# Mutating a nanobody against an L7Ae family protein

The surface covered by the starting nanobody was largely helical, with exposed hydrophobic side chains among charged ones and loops along its edges. It belonged to a ribosomal protein of the L7Ae family from Candidatus Dojkabacteria. All structures and binding effects described here were computed and would need testing at the bench.

Target sequence: MSETKTKENNKHVPMRTCIVMHKKLPKSELLRIVKTEDGKVSVDLKGKLKGRGANIIPEVAVFEQAIKKGMFERALKLGHKFSPAEVESLKEEFLDALEERKFRPKNKPVSIRVDKEDLEKIQS

Starting nanobody: EVQLVESGGGLVQAGGSLGLSCSASGLIFSDNIFGWYRQAPGKQREFVARITTGSVTKYADTVKGRFTISRDNAKNTVYLQMNSLKPEDTAVYYCSSLDLLSRDYWGQGTLVTVSS

Predicted starting complex, target first:
Amino acid sequence: MSETKTKENNKHVPMRTCIVMHKKLPKSELLRIVKTEDGKVSVDLKGKLKGRGANIIPEVAVFEQAIKKGMFERALKLGHKFSPAEVESLKEEFLDALEERKFRPKNKPVSIRVDKEDLEKIQS
Amino acid sequence: EVQLVESGGGLVQAGGSLGLSCSASGLIFSDNIFGWYRQAPGKQREFVARITTGSVTKYADTVKGRFTISRDNAKNTVYLQMNSLKPEDTAVYYCSSLDLLSRDYWGQGTLVTVSS
């Protein structure tokens, strides 16, 4: 419609799969968790950390399920279980990432939400 | 409907203390993460403190050591104890909640004015 602005185009959007919900979503809708070269597990908010990665839908329930079921340990091939301190550190990074998204100007809605049916699957 | 109602705001002298409360209804309190945010005139809203369902806390660097967030699941209430107040702490303070779907709910805010 508008000729006064940059044209919309039909570009390919990178897709990734949430390791908890097994949904394939645009990479921008997911949060990447990375095992870095020094063995530390961190949230990769800007997509710049090198290492083996796992993606999740950025919902508290999804994160908690991944912790509860050891999904990060398997997806990142850690070879050991998180210590309680490592869980708390990663949870704080996760919550910080959610805060970043709250206060940034948005180009797209944060939500592809875990709907009520999906939440029940996680919590059952 | 989710309602968060802040109280305890007011005028206080620099160096003084003030306690804020946030009463929550219409949600499952124990499933929610709670936070305090503040907005000074002409500025963007900023993070102050957060408390998880497991009572793990986090604070903005500007308030560490002076402010304490806590929760009382039996009373459905979140608290912010503010000590050693400074004029730059003057702001409207908002209680917020984050549910399992990462949906945000916000209170109306309570004004804290710290005079020099």

Numbering is sequential along each chain, with no antibody scheme applied. At the start, the binder's Ile33 and Leu98 lay against target Val60, while its Arg50 and Lys58 paired with target Asp96. In CDR3, Leu100 and Ser102 hydrogen-bonded to the target backbone at Pro58, Val60 and Ala61. Each mutant was built from the incumbent, the best design so far, and compared with it.

## Asp99Asn + Asp104Ser

This CDR3 pair was expected to hurt. Position 99 only grazed target Val60 either way. Ser104 still touched target Lys102 but could not keep the aspartate's salt bridge, a plausible cost, although the two mutations were not separated.

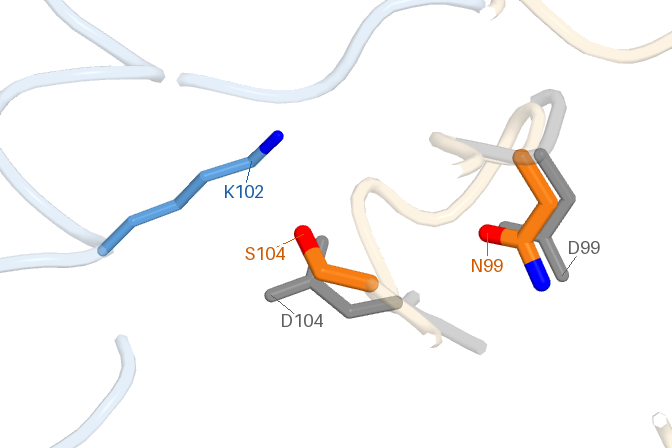
Asp99Asn + Asp104Ser near target Lys102, with old side chains gray, new ones orange and target residues blue. Here and below, any dashes link polar atoms that lie close in one sampled model; the text goes by what most predictions agree on, which may be fewer bonds.

## Thr52Trp

Thr52Trp, in CDR2, scored below the incumbent. Threonine had hardly reached target Leu95, whereas the indole lay against Phe63, Lys91 and Leu95 and hydrogen-bonded to Glu64. These added contacts did not explain the loss.

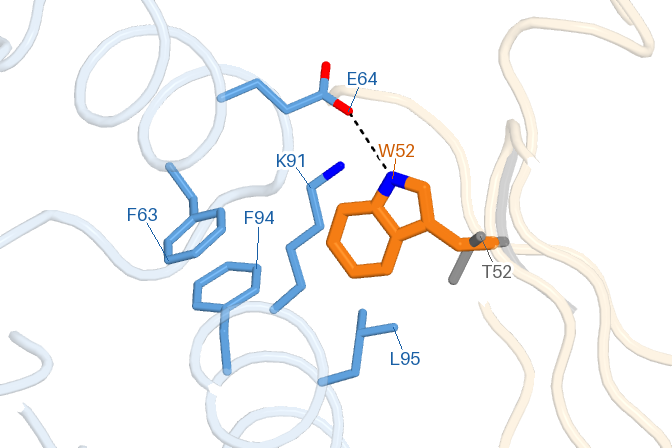
Thr52Trp beside target Phe63, Glu64, Lys91 and Leu95.

## Ser102Arg

Arginine at this CDR3 position brought a large predicted loss, and the complex could not be modelled reliably. Serine had hydrogen-bonded to target Glu59 and the backbone of Pro58 and Val60. A long side chain probably could not fit so close to the main chain.

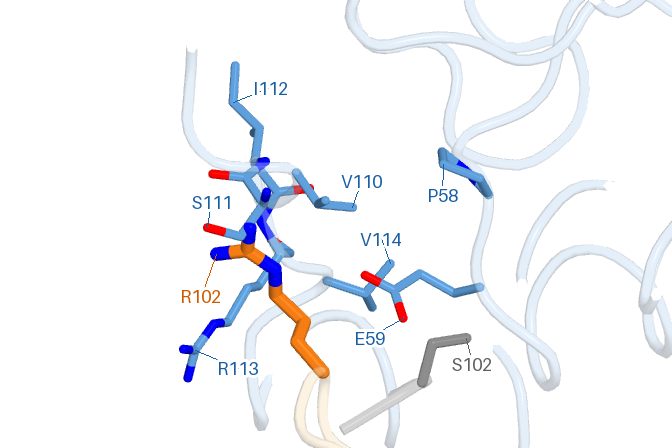
Ser102Arg overlaid on the earlier pose, near target Pro58 and Glu59.

## Thr52Trp + Gly54Asp

This CDR2 pair was a better predicted binder and became the incumbent. Trp52 again met target Phe63, Lys91 and Leu95, and Asp54 formed a salt bridge with Lys91 where glycine had made no lasting contact. The pose shifted: binder Thr53 gained a hydrogen bond to target Glu64, while framework Tyr37 left target Glu99 and Phe103. Since tryptophan alone had hurt, the aspartate made the difference, perhaps by securing a pose that suited the ring.

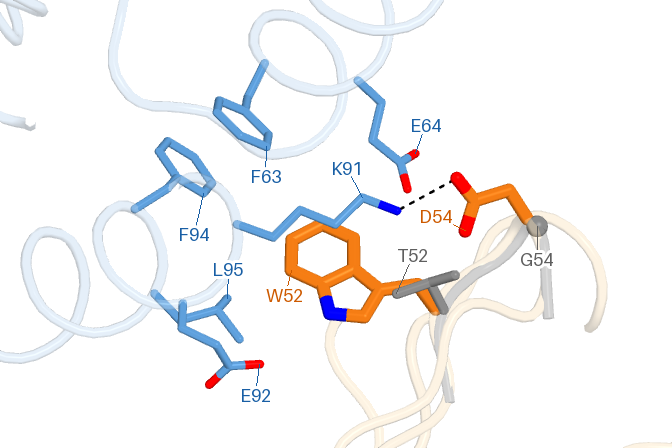
Thr52Trp + Gly54Asp near target Phe63, Lys91 and Leu95, with the old binder overlaid on the new pose.

## Ser102Asn

Ser102Asn was computed to be favorable and was carried forward. In the shifted pose, serine had bonded to target Glu59 and the Val60 backbone. Asparagine reached the backbone of both Pro58 and Val60 and rested against target Glu59 and Leu98. Its short amide seemed well sized to bridge those main-chain groups.

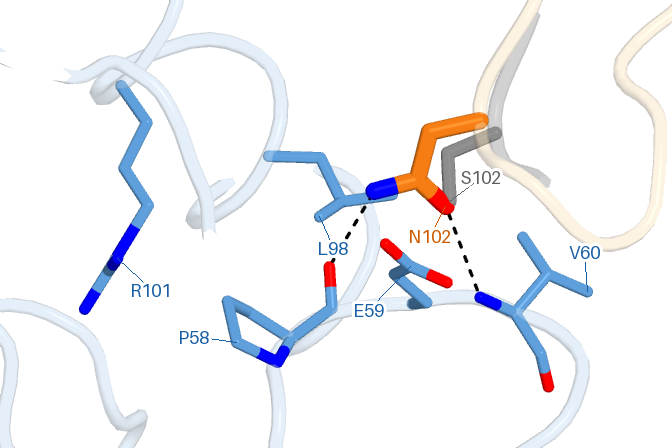
Ser102Asn among target Pro58, Glu59, Val60 and Leu98.

## Ile33Tyr + Leu98Ile

This mutant scored far below the incumbent and had no dependable docking position. Both original residues, one in CDR1 and one in CDR3, had touched target Val60. A bulky ring or altered branching could have spoiled that fit.

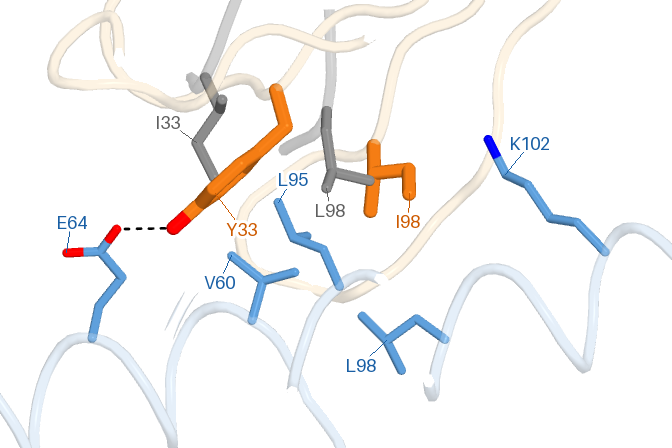
Ile33Tyr + Leu98Ile around target Val60 and Leu95.

## Leu101Tyr

Leu101Tyr left predicted binding about level, and the incumbent stayed. This CDR3 leucine had brushed target Glu59, Arg113, Val114 and Leu119. Tyrosine settled against Arg113 as the pose shifted. Aromatic rings often sit well against arginine, but here the exchange brought no clear benefit.

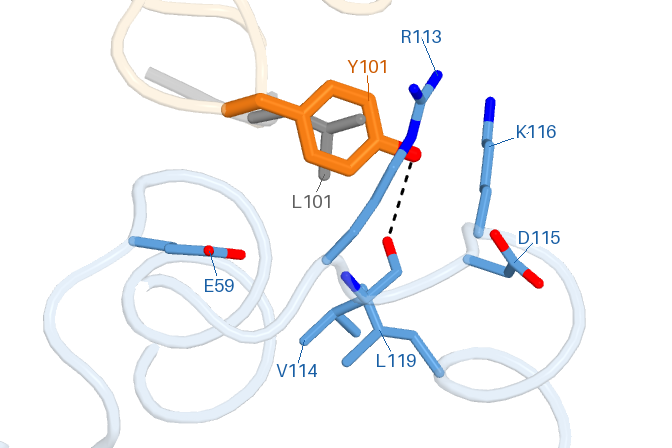
Leu101Tyr near target Arg113, Val114 and Leu119.

## Ile33Lys

Lysine at position 33 was expected to hurt badly, and no trustworthy complex emerged. Isoleucine had offered a compact hydrophobic partner to target Val60, which a long, charged side chain would probably match poorly.

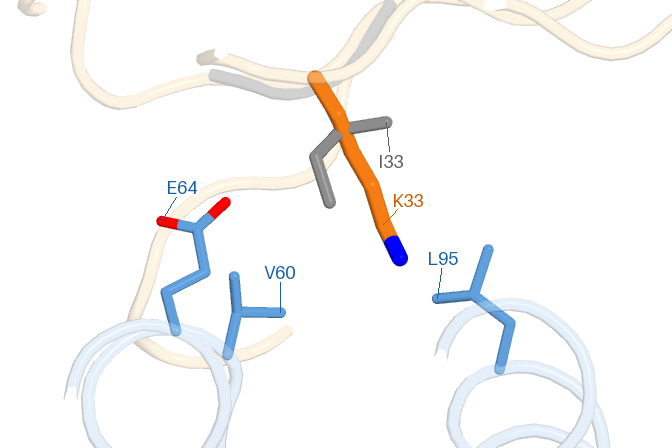
Ile33Lys overlaid on the earlier pose, near target Val60 and Leu95.

## Asp54Tyr + Asn102Val

Together these made a much poorer predicted binder, whose placement was uncertain. Tyrosine could not supply the charge that had paired with target Lys91, and valine had no side-chain donor for the Pro58 and Val60 backbone. Either loss might have been enough.

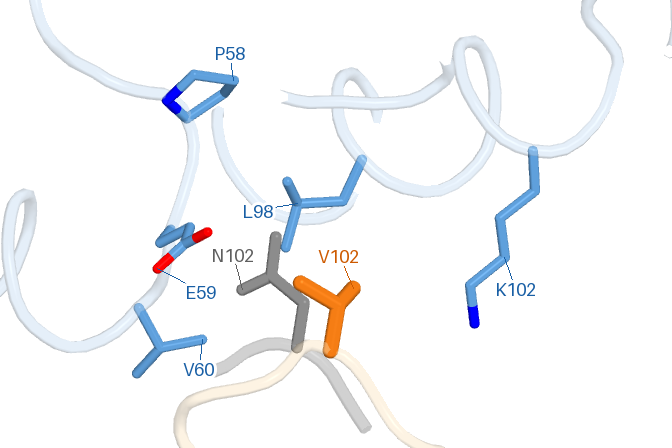
Asn102Val from this pair, overlaid on the earlier pose near target Pro58 and Val60.

## Asp31Asn + Asp99Met

This pair was computed to be strongly unfavorable, with no reliable binding mode. Asp31 in CDR1 had lacked a stable target contact, and Asp99 had only skimmed target Val60, so the contacts offered no explanation. Loop shape or overall charge may have mattered.

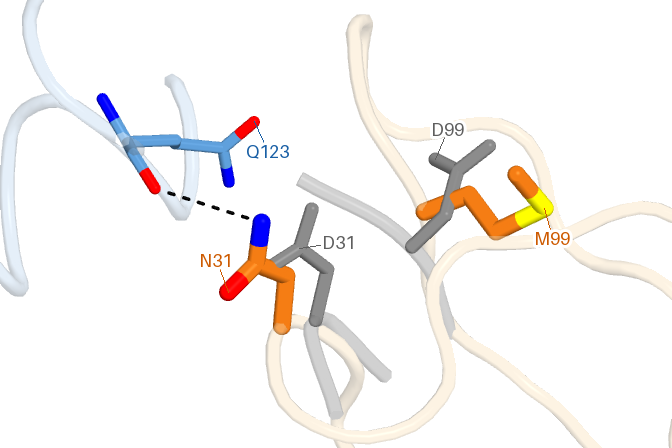
Asp31Asn + Asp99Met with target Gln123.

## Arg50Lys + Leu100Pro

The result was a predicted loss. In CDR2, Lys50 kept arginine's contact with target Leu95 but not its salt bridge to Glu92. Pro100 retained a backbone bond to target Ala61 and added one to Val60, but lost leucine's contact with Leu119. Those gains, and a new contact between binder Trp52 and target Glu64, apparently did not compensate.

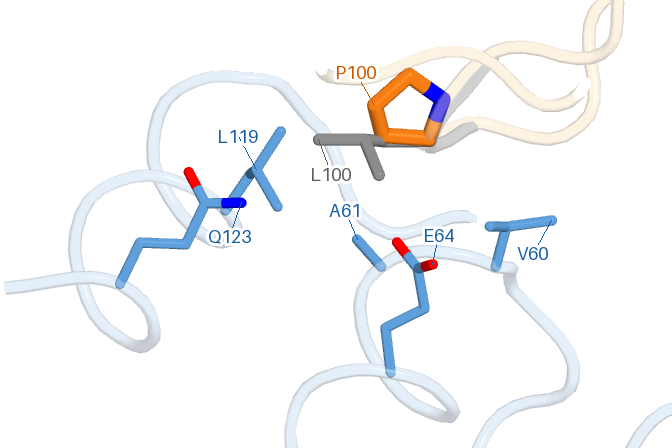
Leu100Pro from this pair, near target Val60, Ala61 and Leu119.

## Trp52Thr

Restoring threonine scored far below the incumbent. It lost target Phe63 and only grazed Lys91 and Leu95. The pose shifted, with binder Tyr37 regaining its original contacts and Thr53 leaving target Glu64. Tryptophan, unhelpful in the starting design, now appeared necessary to hold the newer arrangement.

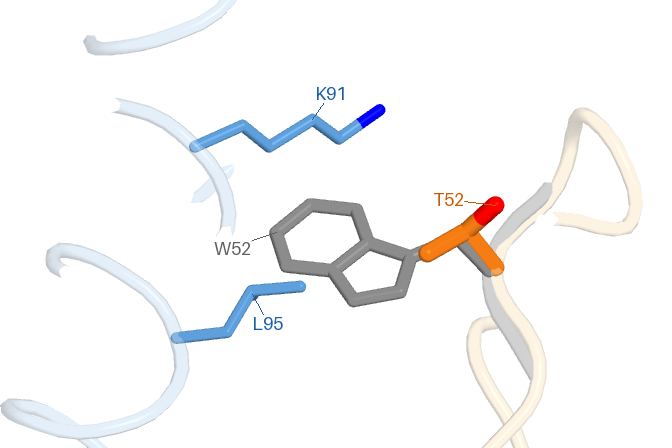
Trp52Thr near target Lys91 and Leu95, with the old binder overlaid on the new pose.

## Arg50Pro + Trp52Ser

A large predicted loss followed, and the binder could not be placed with confidence. The mutations removed both the arginine that paired with target Glu92 and the ring covering Phe63, Lys91 and Leu95. Proline may also have distorted the strand at the base of CDR2.

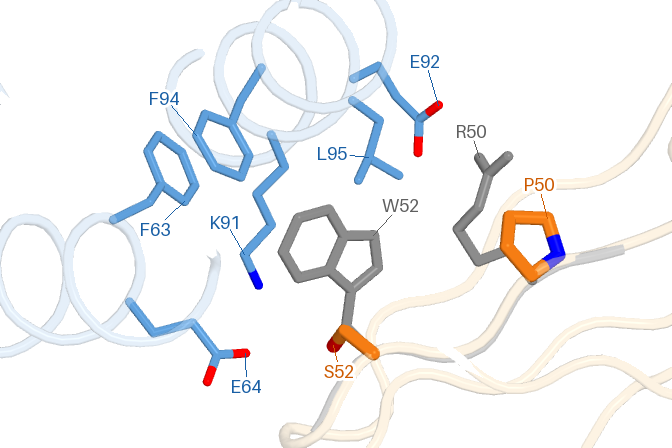
Arg50Pro + Trp52Ser overlaid on the earlier pose, near target Phe63, Glu92 and Leu95.

## Thr53Ala + Leu98Glu

This combination was expected to hurt severely and gave no credible complex. Alanine lacked a hydroxyl for target Glu64, while glutamate put a charge where the binder's leucine had met target Val60. Their separate effects were unknown.

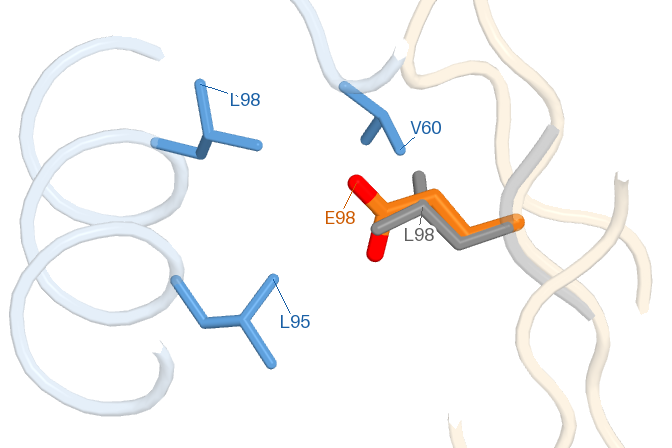
Leu98Glu from this pair, overlaid on the earlier pose near target Val60, Leu95 and Leu98.

## Thr53Ser + Leu101Tyr

This mutant scored above the incumbent and replaced it. Ser53 kept the hydrogen bond to target Glu64 without threonine's additional packing, and Tyr101 again lay against target Arg113. Binder Asp31 gained a salt bridge to target Lys116. Tyrosine alone had been neutral, so serine tipped the balance, though it was never tried without tyrosine. Losing the methyl group may have let the loops settle better.

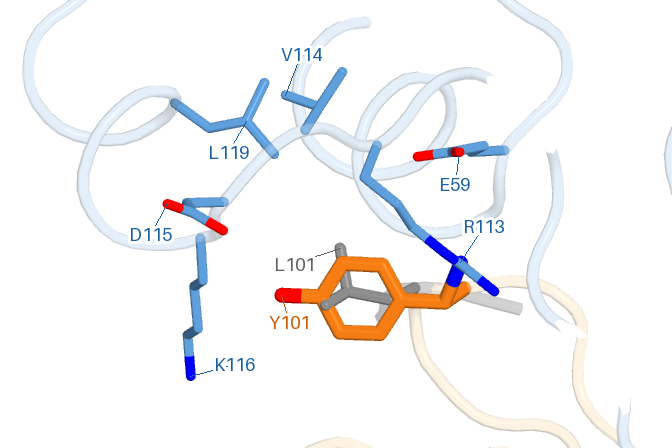
Leu101Tyr from this pair, near target Arg113 and Lys116.

## Asn102Ser

Going back to serine was computed to be unfavorable. It bonded to target Glu59 and the Val60 backbone but gave up the Pro58 bond and the packing against target Leu98 and Arg104. Binder Tyr101 picked up target Lys116 and Leu119, while Asp31 lost its salt bridge. This supported the earlier preference for asparagine.

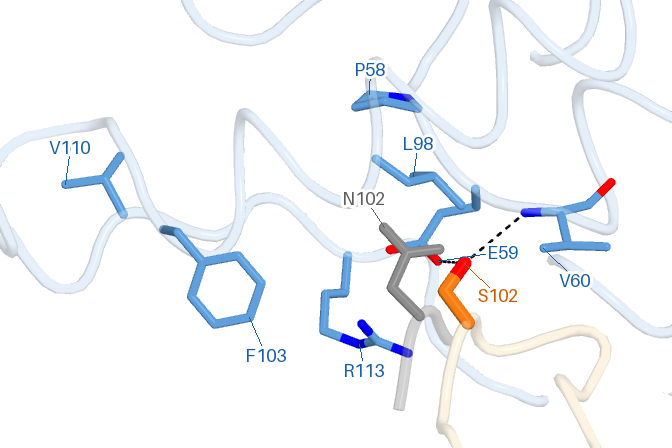
Asn102Ser among target Pro58, Glu59, Val60 and Leu98.

## Asn102Thr + Asp104Gln

These mutations produced a poorer predicted binder with a shifted pose. Thr102 touched target Val60 and Leu98 and made the same hydrogen bonds as serine, again missing Pro58. At binder position 104, a salt bridge to target Arg104 gave way to a hydrogen bond to target Lys102. The link from binder Asp31 to target Lys116 also disappeared. Relieving a like-charge approach between binder Arg103 and target Arg113 was evidently not enough.

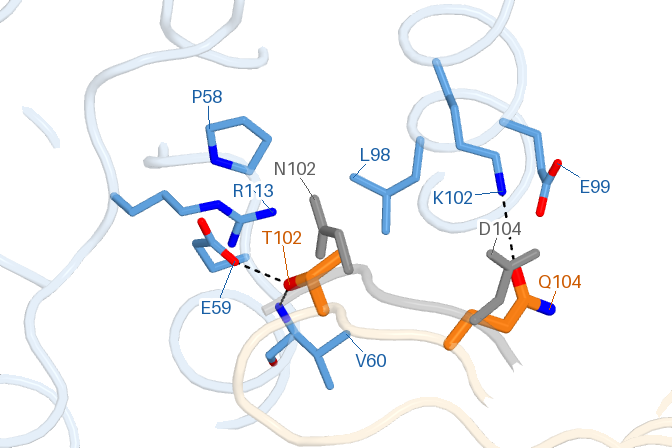
Asn102Thr + Asp104Gln near target Pro58, Val60, Leu98 and Lys102.

## Ile33Phe

Ile33Phe brought a large predicted loss. The ring kept target Val60 and added Leu95, but the pose moved. Binder Tyr37 and Arg50 regained their starting partners, while Asp31, Ser53 and Asp54 lost their bonds to target Lys116, Glu64 and Lys91. The extra bulk probably displaced the binder at the expense of those polar contacts.

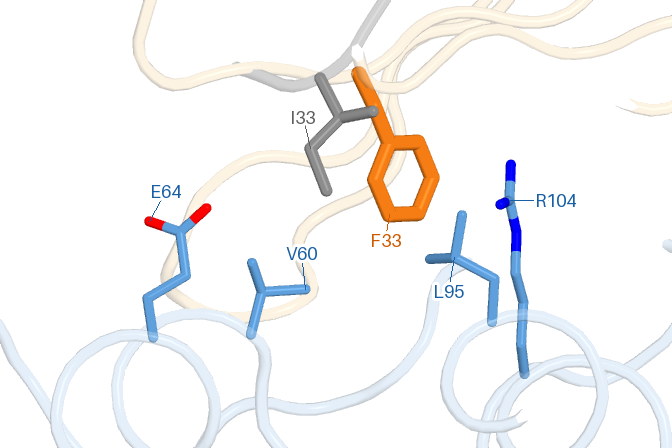
Ile33Phe near target Val60, Glu64 and Leu95.

## The final design and what the target wants

The best design carried Thr52Trp + Thr53Ser + Gly54Asp + Leu101Tyr + Ser102Asn. It was a far better predicted binder than the starting nanobody, with a confidently modelled interface.

Final nanobody: EVQLVESGGGLVQAGGSLGLSCSASGLIFSDNIFGWYRQAPGKQREFVARIWSDSVTKYADTVKGRFTISRDNAKNTVYLQMNSLKPEDTAVYYCSSLDLYNRDYWGQGTLVTVSS

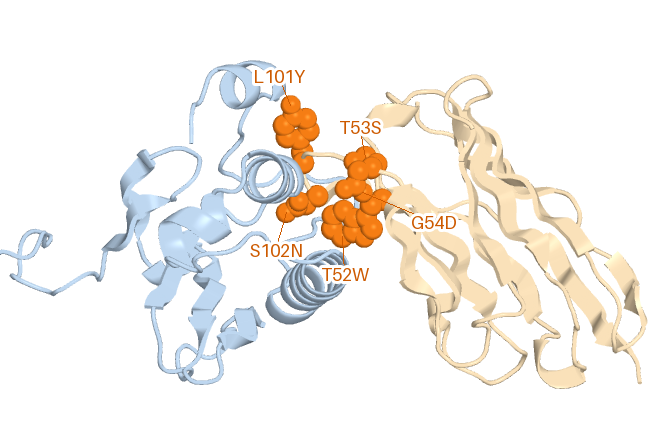
The final complex, with the target pale blue, the binder pale orange and mutated side chains as orange spheres.

The predictions favored a CDR2 that combined hydrophobic coverage with polar anchors. Binder Trp52 covered target Phe63, Lys91 and Leu95, and it helped in the company of Asp54, which paired with Lys91. Beside them, a small hydroxyl at 53 served target Glu64, and Arg50 served target Glu92.

Around target Val60, the predictions favored keeping the binder's aliphatic Ile33 and Leu98. In CDR3, asparagine at 102 was preferred for reaching the target backbone at both Pro58 and Val60, while Leu100 bonded through its own backbone to target Ala61. Tyr101 against target Arg113 was part of a gain only alongside Ser53. Binder Asp31 and Asp104 met target Lys116 and Arg104, although both were only ever changed in pairs.

The models argued against aromatic bulk or lysine at binder position 33, arginine at 102, and shrinking Trp52 once the newer pose was established. Every mutant that removed a binder aspartate also scored below its incumbent, always with a second mutation present. Extra contacts were a poor guide on their own, and were best judged by whether the surrounding hydrogen bonds and salt bridges survived.